The binder covered a largely helical surface of an HTH marR-type domain-containing protein, where aromatic and aliphatic side chains lay among polar and charged ones.

Target sequence: MKMKTSPSTTSPIDTDRLADFVLFTQRSCILNLSSELSRGNISFPQFFLLAYLSSEDYLTMSDIAKKMGHSTAAATGLVDRLEKLSYVERVHAAEDRRKIMVRITQKGTELVARMRREIATNLSDVMSEMDEEEADTVDHANRALSGRSL

The starting design, a 64-residue minibinder: MSRREELMAKEIVYKFQLEALREKEEELKKAGKENSRLYRNTKRIIEIKEEQLEEVEKALEELQ

In silico complex, binder last:
Amino acid sequence: MKMKTSPSTTSPIDTDRLADFVLFTQRSCILNLSSELSRGNISFPQFFLLAYLSSEDYLTMSDIAKKMGHSTAAATGLVDRLEKLSYVERVHAAEDRRKIMVRITQKGTELVARMRREIATNLSDVMSEMDEEEADTVDHANRALSGRSL
Amino acid sequence: MSRREELMAKEIVYKFQLEALREKEEELKKAGKENSRLYRNTKRIIEIKEEQLEEVEKALEELQ
């Protein structure tokens, strides 16, 4: 009994049902992500930094501290741990060699790509369940209307 | 999880979900399914997720 016992089987506002599914997928995806990160011994802050770096060419240490809401010392420790795991690397800016930049490695990119795929798979599974529930609802309504000679 | 960490998790998840949804939308367009219920639902979910992402990004900026 998954979605068939909802308080409203024929809501006049379809957007409310879609919003409920969107909120459900959000909670499901976040819980799944937490489980996968725990299996890999990767903390949330470590993953957040990797995700940000996967969409950027690089971030400075100051950028990382600001983005993560951390002190520069805490950001340095985070980068140190990821560098030891070979998920990130430090590079010098071509125009200013005192400026240290951090960028994601191929190993780090592969980790983020795996998490992207996990999130996409979870979303596809939930949308398939939503589509099946809607099909059941329509089929039930069609049977009722058939008795009335559509 | 702190408030900042919760918002950052939402931001990342929503971005990755939108990537998958936009691929689904394009797939359905190429299959000629633009009149299907699945296509309309996909587009509506994209709109909702884009609004949610914008709200999360604004909230993160206000915390900085």
């Amino acid at each position: 009994m998954k979605m068939k016992t909802s308080p409203s089987t024929t809501s006049p506002i379809d957007t409310d049902r879609l919003a409920d599914f969107v909120l459900f997928t959000q909670r499901s995806c976040i819980l799944n992500l937490s489980s996968e990160l725990s299996r890999g011994n990767i903390s949330f802050p470590q993953f957040f930094l990797l995700a940000y770096l996967s969409s950027e060419d690089y971030l400075t240490m100051s950028d990382i501290a600001k983005k993560m809401g951390h002190s520069t010392a805490a950001a340095t420790g985070l980068v140190d741990r990821l560098e030891k795991l070979s998920y990130v690397e430090r590079v010098h800016a071509a125009e200013d060699r005192r400026k240290i930049m951090v960028r994601i490695t191929q190993k780090g990119t592969e980790l983020v790509a795996r998490m992207r795929r996990e999130i996409a798979t979870n979303l596809s599974d939930v949308m398939s369940e939503m589509d099946e529930e809607e099909a059941d609802t329509v089929d039930h309504a069609n049977r009722a209307l058939s008795g009335r000679s559509l | 999880m702190s408030r900042r960490e919760e918002l950052m998790a939402k931001e990342i998840v929503y971005k990755f979900q939108l990537e998958a949804l936009r691929e689904k939308e394009e797939e359905l367009k190429k299959a000629g399914k633009e009149n299907s219920r699945l296509y309309r639902n996909t587009k509506r979910i994209i709109e909702i997720k884009e609004e949610q992402l914008e709200e999360v990004e604004k909230a993160l900026e206000e915390l900085q």

The binder's first helix ran from the target's F44, F48 and Y52 past I119 to L123 and M127, while its second helix lay against the target's L18 and V22. All structures and effects on binding described here came from computation, and none was measured. Each mutant was made from the working design, the best one up to that point.

## Mutant 1

Replacing I to F at position 12, F to V at 16 and Q to F at 17 made the design more likely to bind, by the model. On the first helix, F12 gave up isoleucine's contact with the target's F48, kept A51 and reached F47, V112, M115, R116 and I119. The smaller V16 left the target's V112 but stayed against R116 and I119. Where glutamine had met only the target's L123, F17 added T25, Q26, C29 and I119. The new rings probably filled this mostly nonpolar surface better, though no replacement was isolated. All three entered the working design.

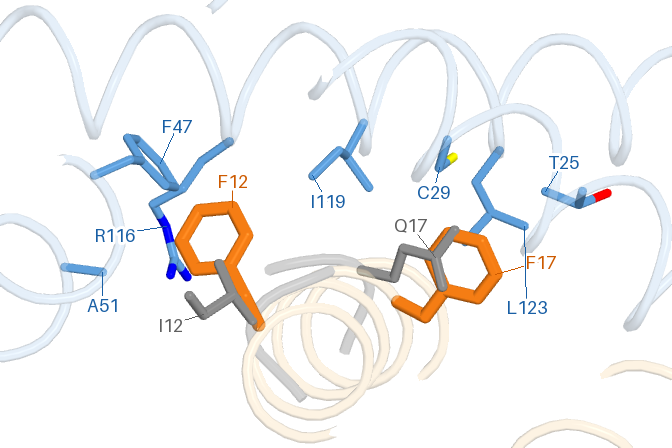
I to F at position 12 and Q to F at 17, with old side chains gray, new ones orange and target residues, including F47, I119 and L123, blue. Throughout, dashed lines are the polar contacts of just the one model drawn; only those that persist from model to model count as bonds in the text.

## Mutant 2

With V to S at position 13, F to H at 17 and R to Y at 37, predicted binding became far less likely. The model could not place this mutant reliably. The binder's V13 and F17 had both rested against the target's I119, and R37 had engaged its I13 and E134. Added polarity on the first helix was a plausible cause, but position 37 could also have contributed.

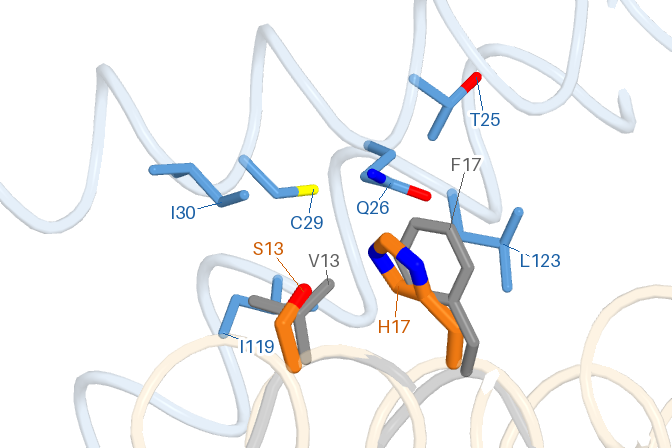
F to H at position 17 and V to S at 13, overlaid on the earlier pose near the target's C29, I119 and L123.

## Mutant 3

F to I at position 17, alone, left the design far less likely to bind in the model. No dependable arrangement emerged. Isoleucine is hydrophobic too, so I inferred that the ring's reach and flat shape mattered in spanning the target's T25, C29 and L123. The working design kept F17.

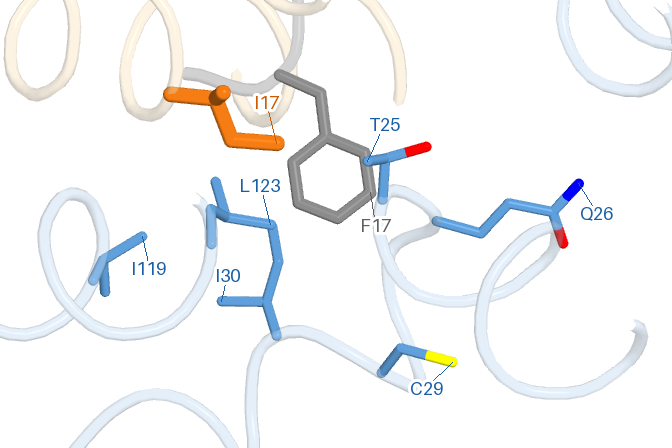
F to I at position 17, among the target's T25, Q26, C29 and L123.

## Mutant 4

After M to Q at position 8, the model judged binding far less likely. The binder's M8 had nestled against the target's F48, Y52 and M68, whereas the mutant's placement was uncertain. Glutamine is about as long as methionine, which suggested that its polar amide was the trouble in this greasy patch.

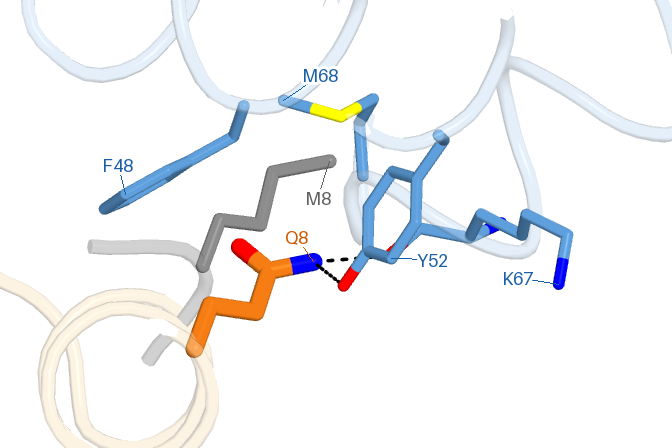
M to Q at position 8, beside the target's F48, Y52 and M68.

## Mutant 5

The replacement V to R at position 13 sharply lowered the computed likelihood of binding. Valine had sat against the target's I119, between the binder's F12 and F17. A long, charged arginine would probably be hard to accommodate there, although no trustworthy complex was available to confirm it.

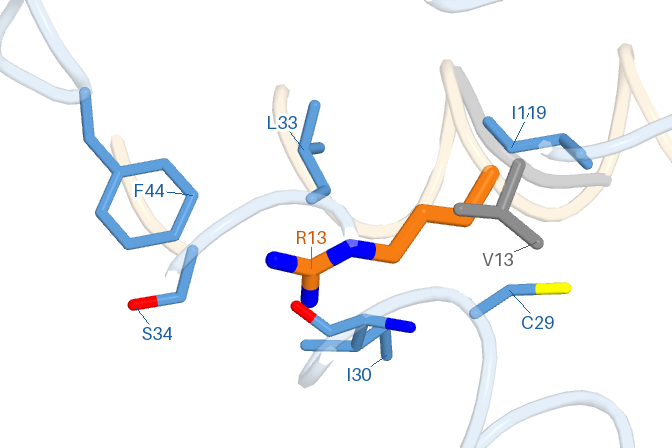
V to R at position 13, overlaid on the earlier pose near the target's C29, I30, L33 and I119.

## Mutant 6

This mutant combined A to M at position 9, F to I at 12, K to W at 33 and R to I at 44, and was far less likely to bind, by the model. Its position on the target was unresolved. The binder's K33 and R44 had lacked steady contacts, so suspicion fell on the first helix: M9 may have crowded the target's F48, and I12 may have underfilled the space between its F47 and I119.

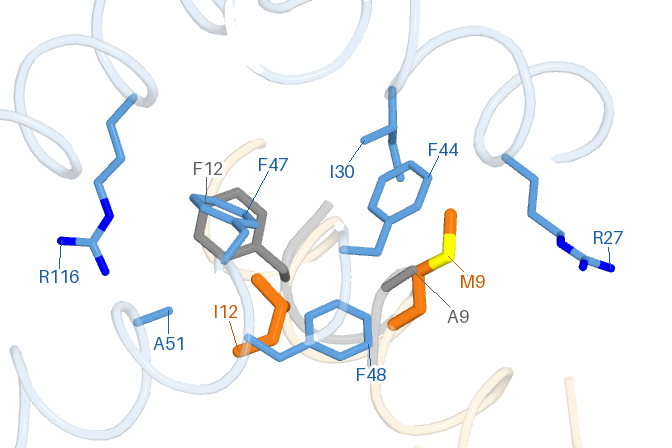
F to I at position 12 and A to M at 9, near the target's F47, F48 and A51.

## Mutant 7

F to N at position 12, Y to F at 14, S to A at 36 and R to Y at 37 together made modelled binding far less likely. No reliable complex was predicted. Asparagine removed the broadly engaged ring at 12, and F14 lacked the hydroxyl available for hydrogen bonding to the target's Q26. Either loss could have mattered, as could the replacements near the target's E134.

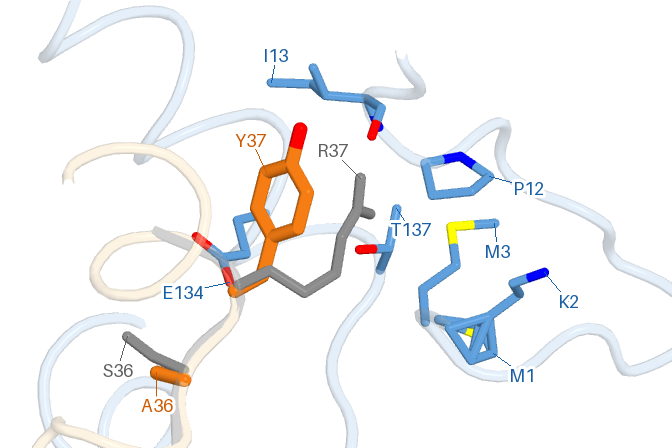
R to Y at position 37 and S to A at 36, overlaid on the earlier pose near the target's I13 and E134.

## Mutant 8

K to D at position 15, K to R at 24, L to K at 38 and I to L at 45 together made modelled binding more likely. K15 had had no steady partner, but D15 formed a salt bridge with the target's R116. R24 preserved the bridge to the target's D131 and also leaned on M127. K38 stayed against the target's D131 but lost a backbone hydrogen bond to E134. L45 retained the target's L18 and V22 and added F21 and M127. Charge pairing and fuller packing may both have helped, and all four replacements were carried forward.

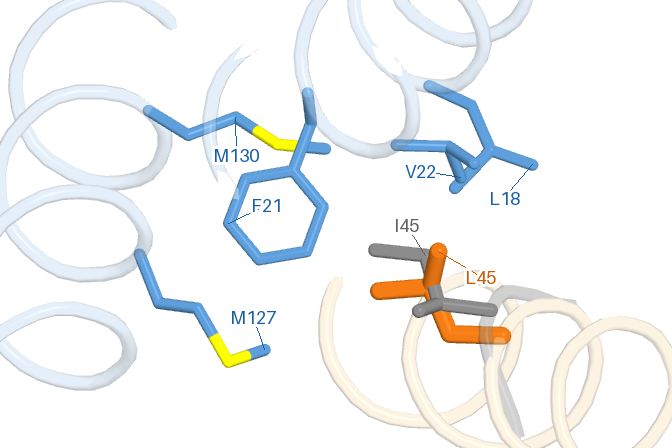
I to L at position 45, among the target's L18, F21, V22 and M127.

## Mutant 9

With Q to E at position 52, the design was about as likely to bind as before, by the model. Glutamine had only grazed the target's V22 and Q26, and glutamate brushed Q26 alone, while the binder's N41 gained contact with the target's L18. This peripheral site seemed to tolerate a charge, but the working design kept Q52.

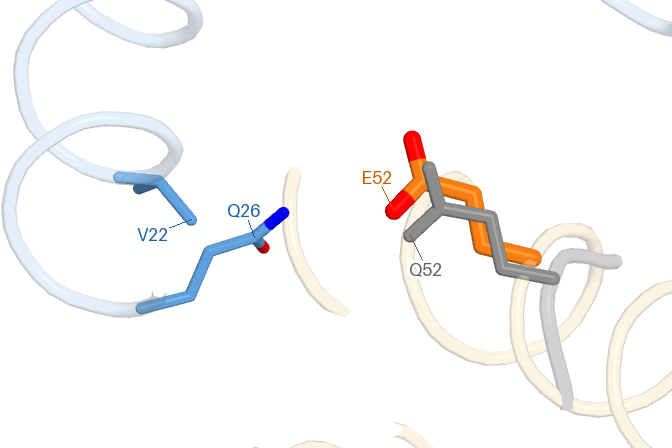
Q to E at position 52, beside the target's V22 and Q26.

## Mutant 10

The replacement K to A at position 49 raised the predicted likelihood of binding. Lysine had lain against the target's V22 and hydrogen bonded to Q26, whereas alanine made no steady contact. Elsewhere, the binder's A9, K10 and Y14 gained contacts with the target's I30, Q26 and V22, respectively, and its R4 lost the target's M68. Trimming the second helix's lysine may have let the first helix settle closer. A49 joined the working design.

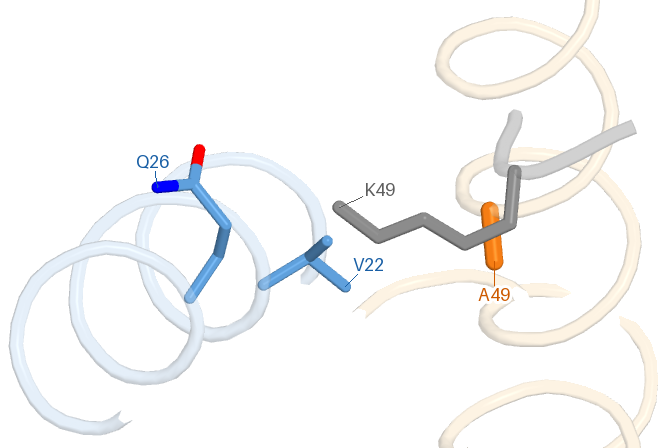
K to A at position 49, beside the target's V22 and Q26.

## Mutant 11

R to H at position 37 left the modelled likelihood of binding essentially unchanged. Arginine's salt bridge with the target's E134 gave way to simple packing against that residue. The bridge apparently added little over packing, as is common for charge pairs near solvent. R37 stayed.

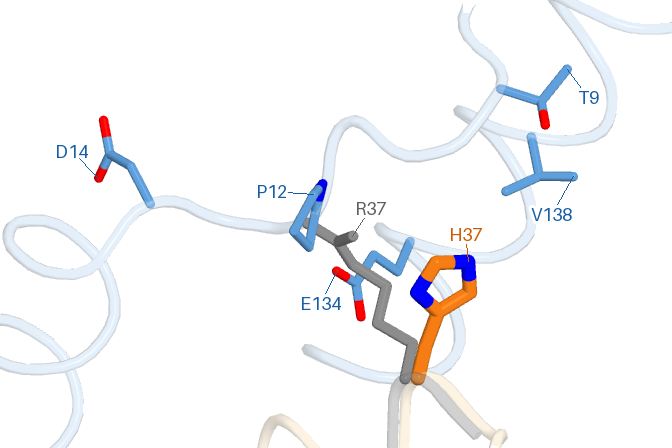
R to H at position 37, near the target's P12, D14 and E134.

## Mutant 12

Given Y to R at position 14, L to R at 45 and I to K at 48, the model found the design far less likely to bind. It offered no convincing placement. The old side chains had together covered the target's L18, A19, F21 and V22, and Y14 had hydrogen bonded to the target's Q26. Burying positive charges against that nonpolar stretch was probably too costly.

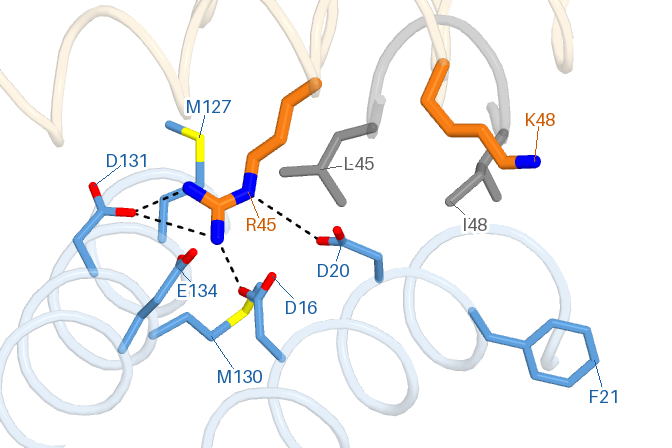
L to R at position 45 and I to K at 48, with the target's F21, M127, D131 and E134.

## Mutant 13

D to E at position 15, F to V at 17, I to F at 48 and Q to R at 52 yielded a design predicted to be far less likely to bind. E15 lost the salt bridge to the target's R116, and V17 only skimmed its T25, I119 and L123. The binder's F48 kept the target's L18 and V22 but lost A19, and R52 had no steady partner. The binder's A9 and V13 also lost contacts. Losing the ring at 17 may have been enough, as in mutant 3.

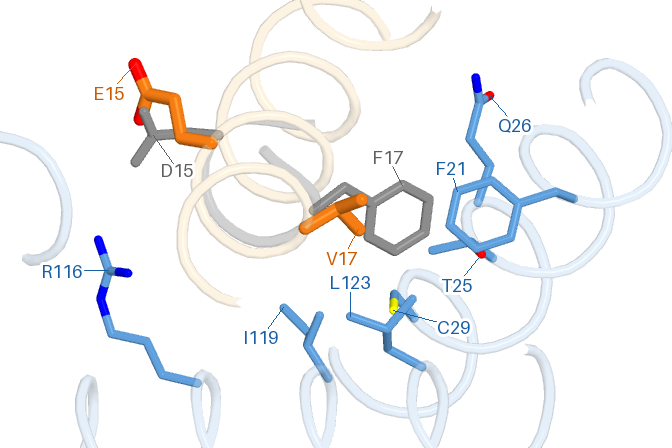
F to V at position 17 and D to E at 15, near the target's T25, R116, I119 and L123.

## Mutant 14

The replacements were E to D at position 19, L to M at 21 and I to L at 48, and binding became far less likely, by the model. D19 still paired with the target's R116, and L48 kept isoleucine's partners. M21 held the target's M127 but lost L123. The binder's F12 and V13 lost the target's V112 and I119, respectively, and Y14 lost its hydrogen bond. The first helix may have shifted, but the contacts did not reveal which replacement was responsible.

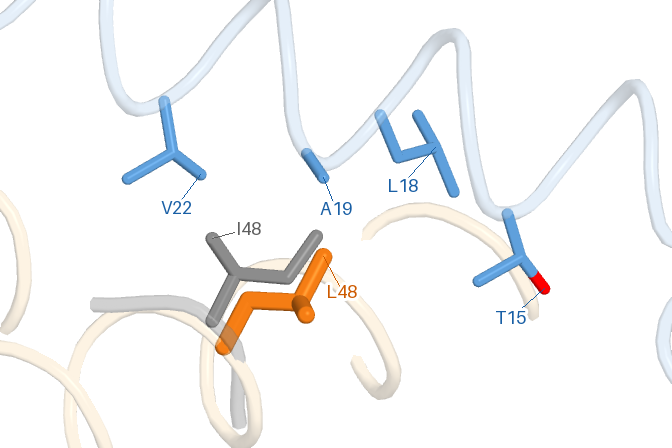
I to L at position 48, among the target's T15, L18, A19 and V22.

## Mutant 15

Combining V to F at position 16, F to Q at 17 and I to V at 48 greatly reduced the computed likelihood of binding. The mutant could not be positioned with confidence. F16 and Q17 had been accommodated in the starting design, so context evidently mattered. F16 may now have competed with F12 for the target's V112, while Q17 and V48 offered less nonpolar surface.

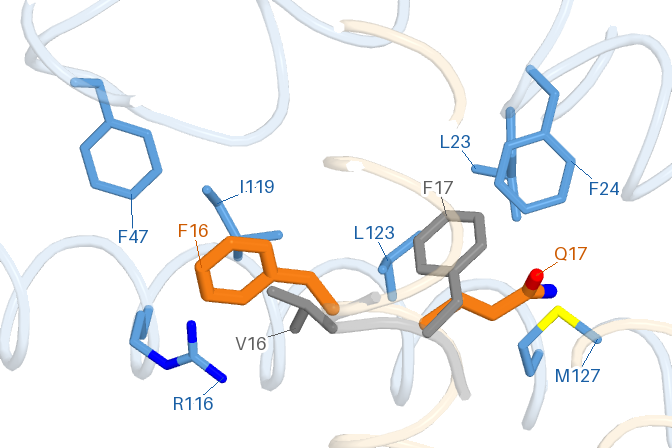
F to Q at position 17 and V to F at 16, with the target's F47, R116, I119 and L123.

## Mutant 16

With E to R at position 11, R to Q at 24, N to D at 41 and L to F at 45, the design was far less likely to bind, according to the model. There were gains: R11 hydrogen bonded to the target's Y52, D41 paired with its R17, and F45 reached its M127 and M130. However, the salt bridge to the target's D131 disappeared, as did hydrogen bonds to its E134 and Q26 and the contact between the binder's F12 and the target's V112. The binder's R37 also came near the like-charged R17 of the target. These costs presumably outweighed the gains.

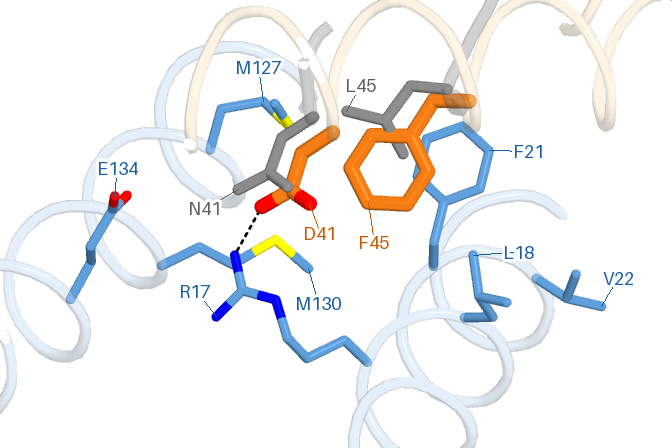
L to F at position 45 and N to D at 41, near the target's R17, F21, M130 and E134.

## What the target wanted

The best design was mutant 10, which also carried the replacements of mutants 1 and 8. By the model, it was far more likely to bind than the start, and its interface was predicted with confidence.

Final sequence: MSRREELMAKEFVYDVFLEALREREEELKKAGKENSRKYRNTKRLIEIAEEQLEEVEKALEELQ

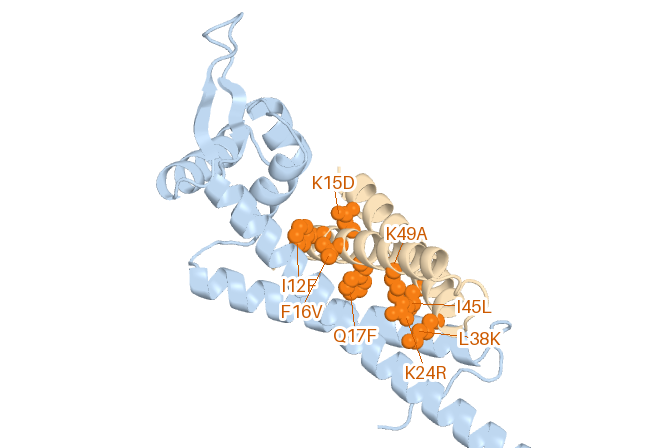
The final complex, with the target pale blue, the binder pale orange and side chains that differ from the start as orange spheres.

The predictions favored a hydrophobic face on the binder's first helix: M8 against the target's F48 and M68, F12 between its F47 and I119, and F17 between its C29 and L123, with compact valines at binder positions 13 and 16. The binder's Y14 and L21 extended that face, and its aliphatic L45 and I48 covered the target's L18, F21 and V22, with a small residue preferred at binder position 49. At the rim, the favored design set acidic D15 and E19 against the target's R116, and basic R24 against its D131, though none was tested alone.

Single replacements argued against glutamine at binder position 8, arginine at 13 and loss of the ring at 17. Combined ones cautioned, less specifically, against shrinking position 12, placing charges at 45 and 48, and assuming that conservative replacements would be harmless.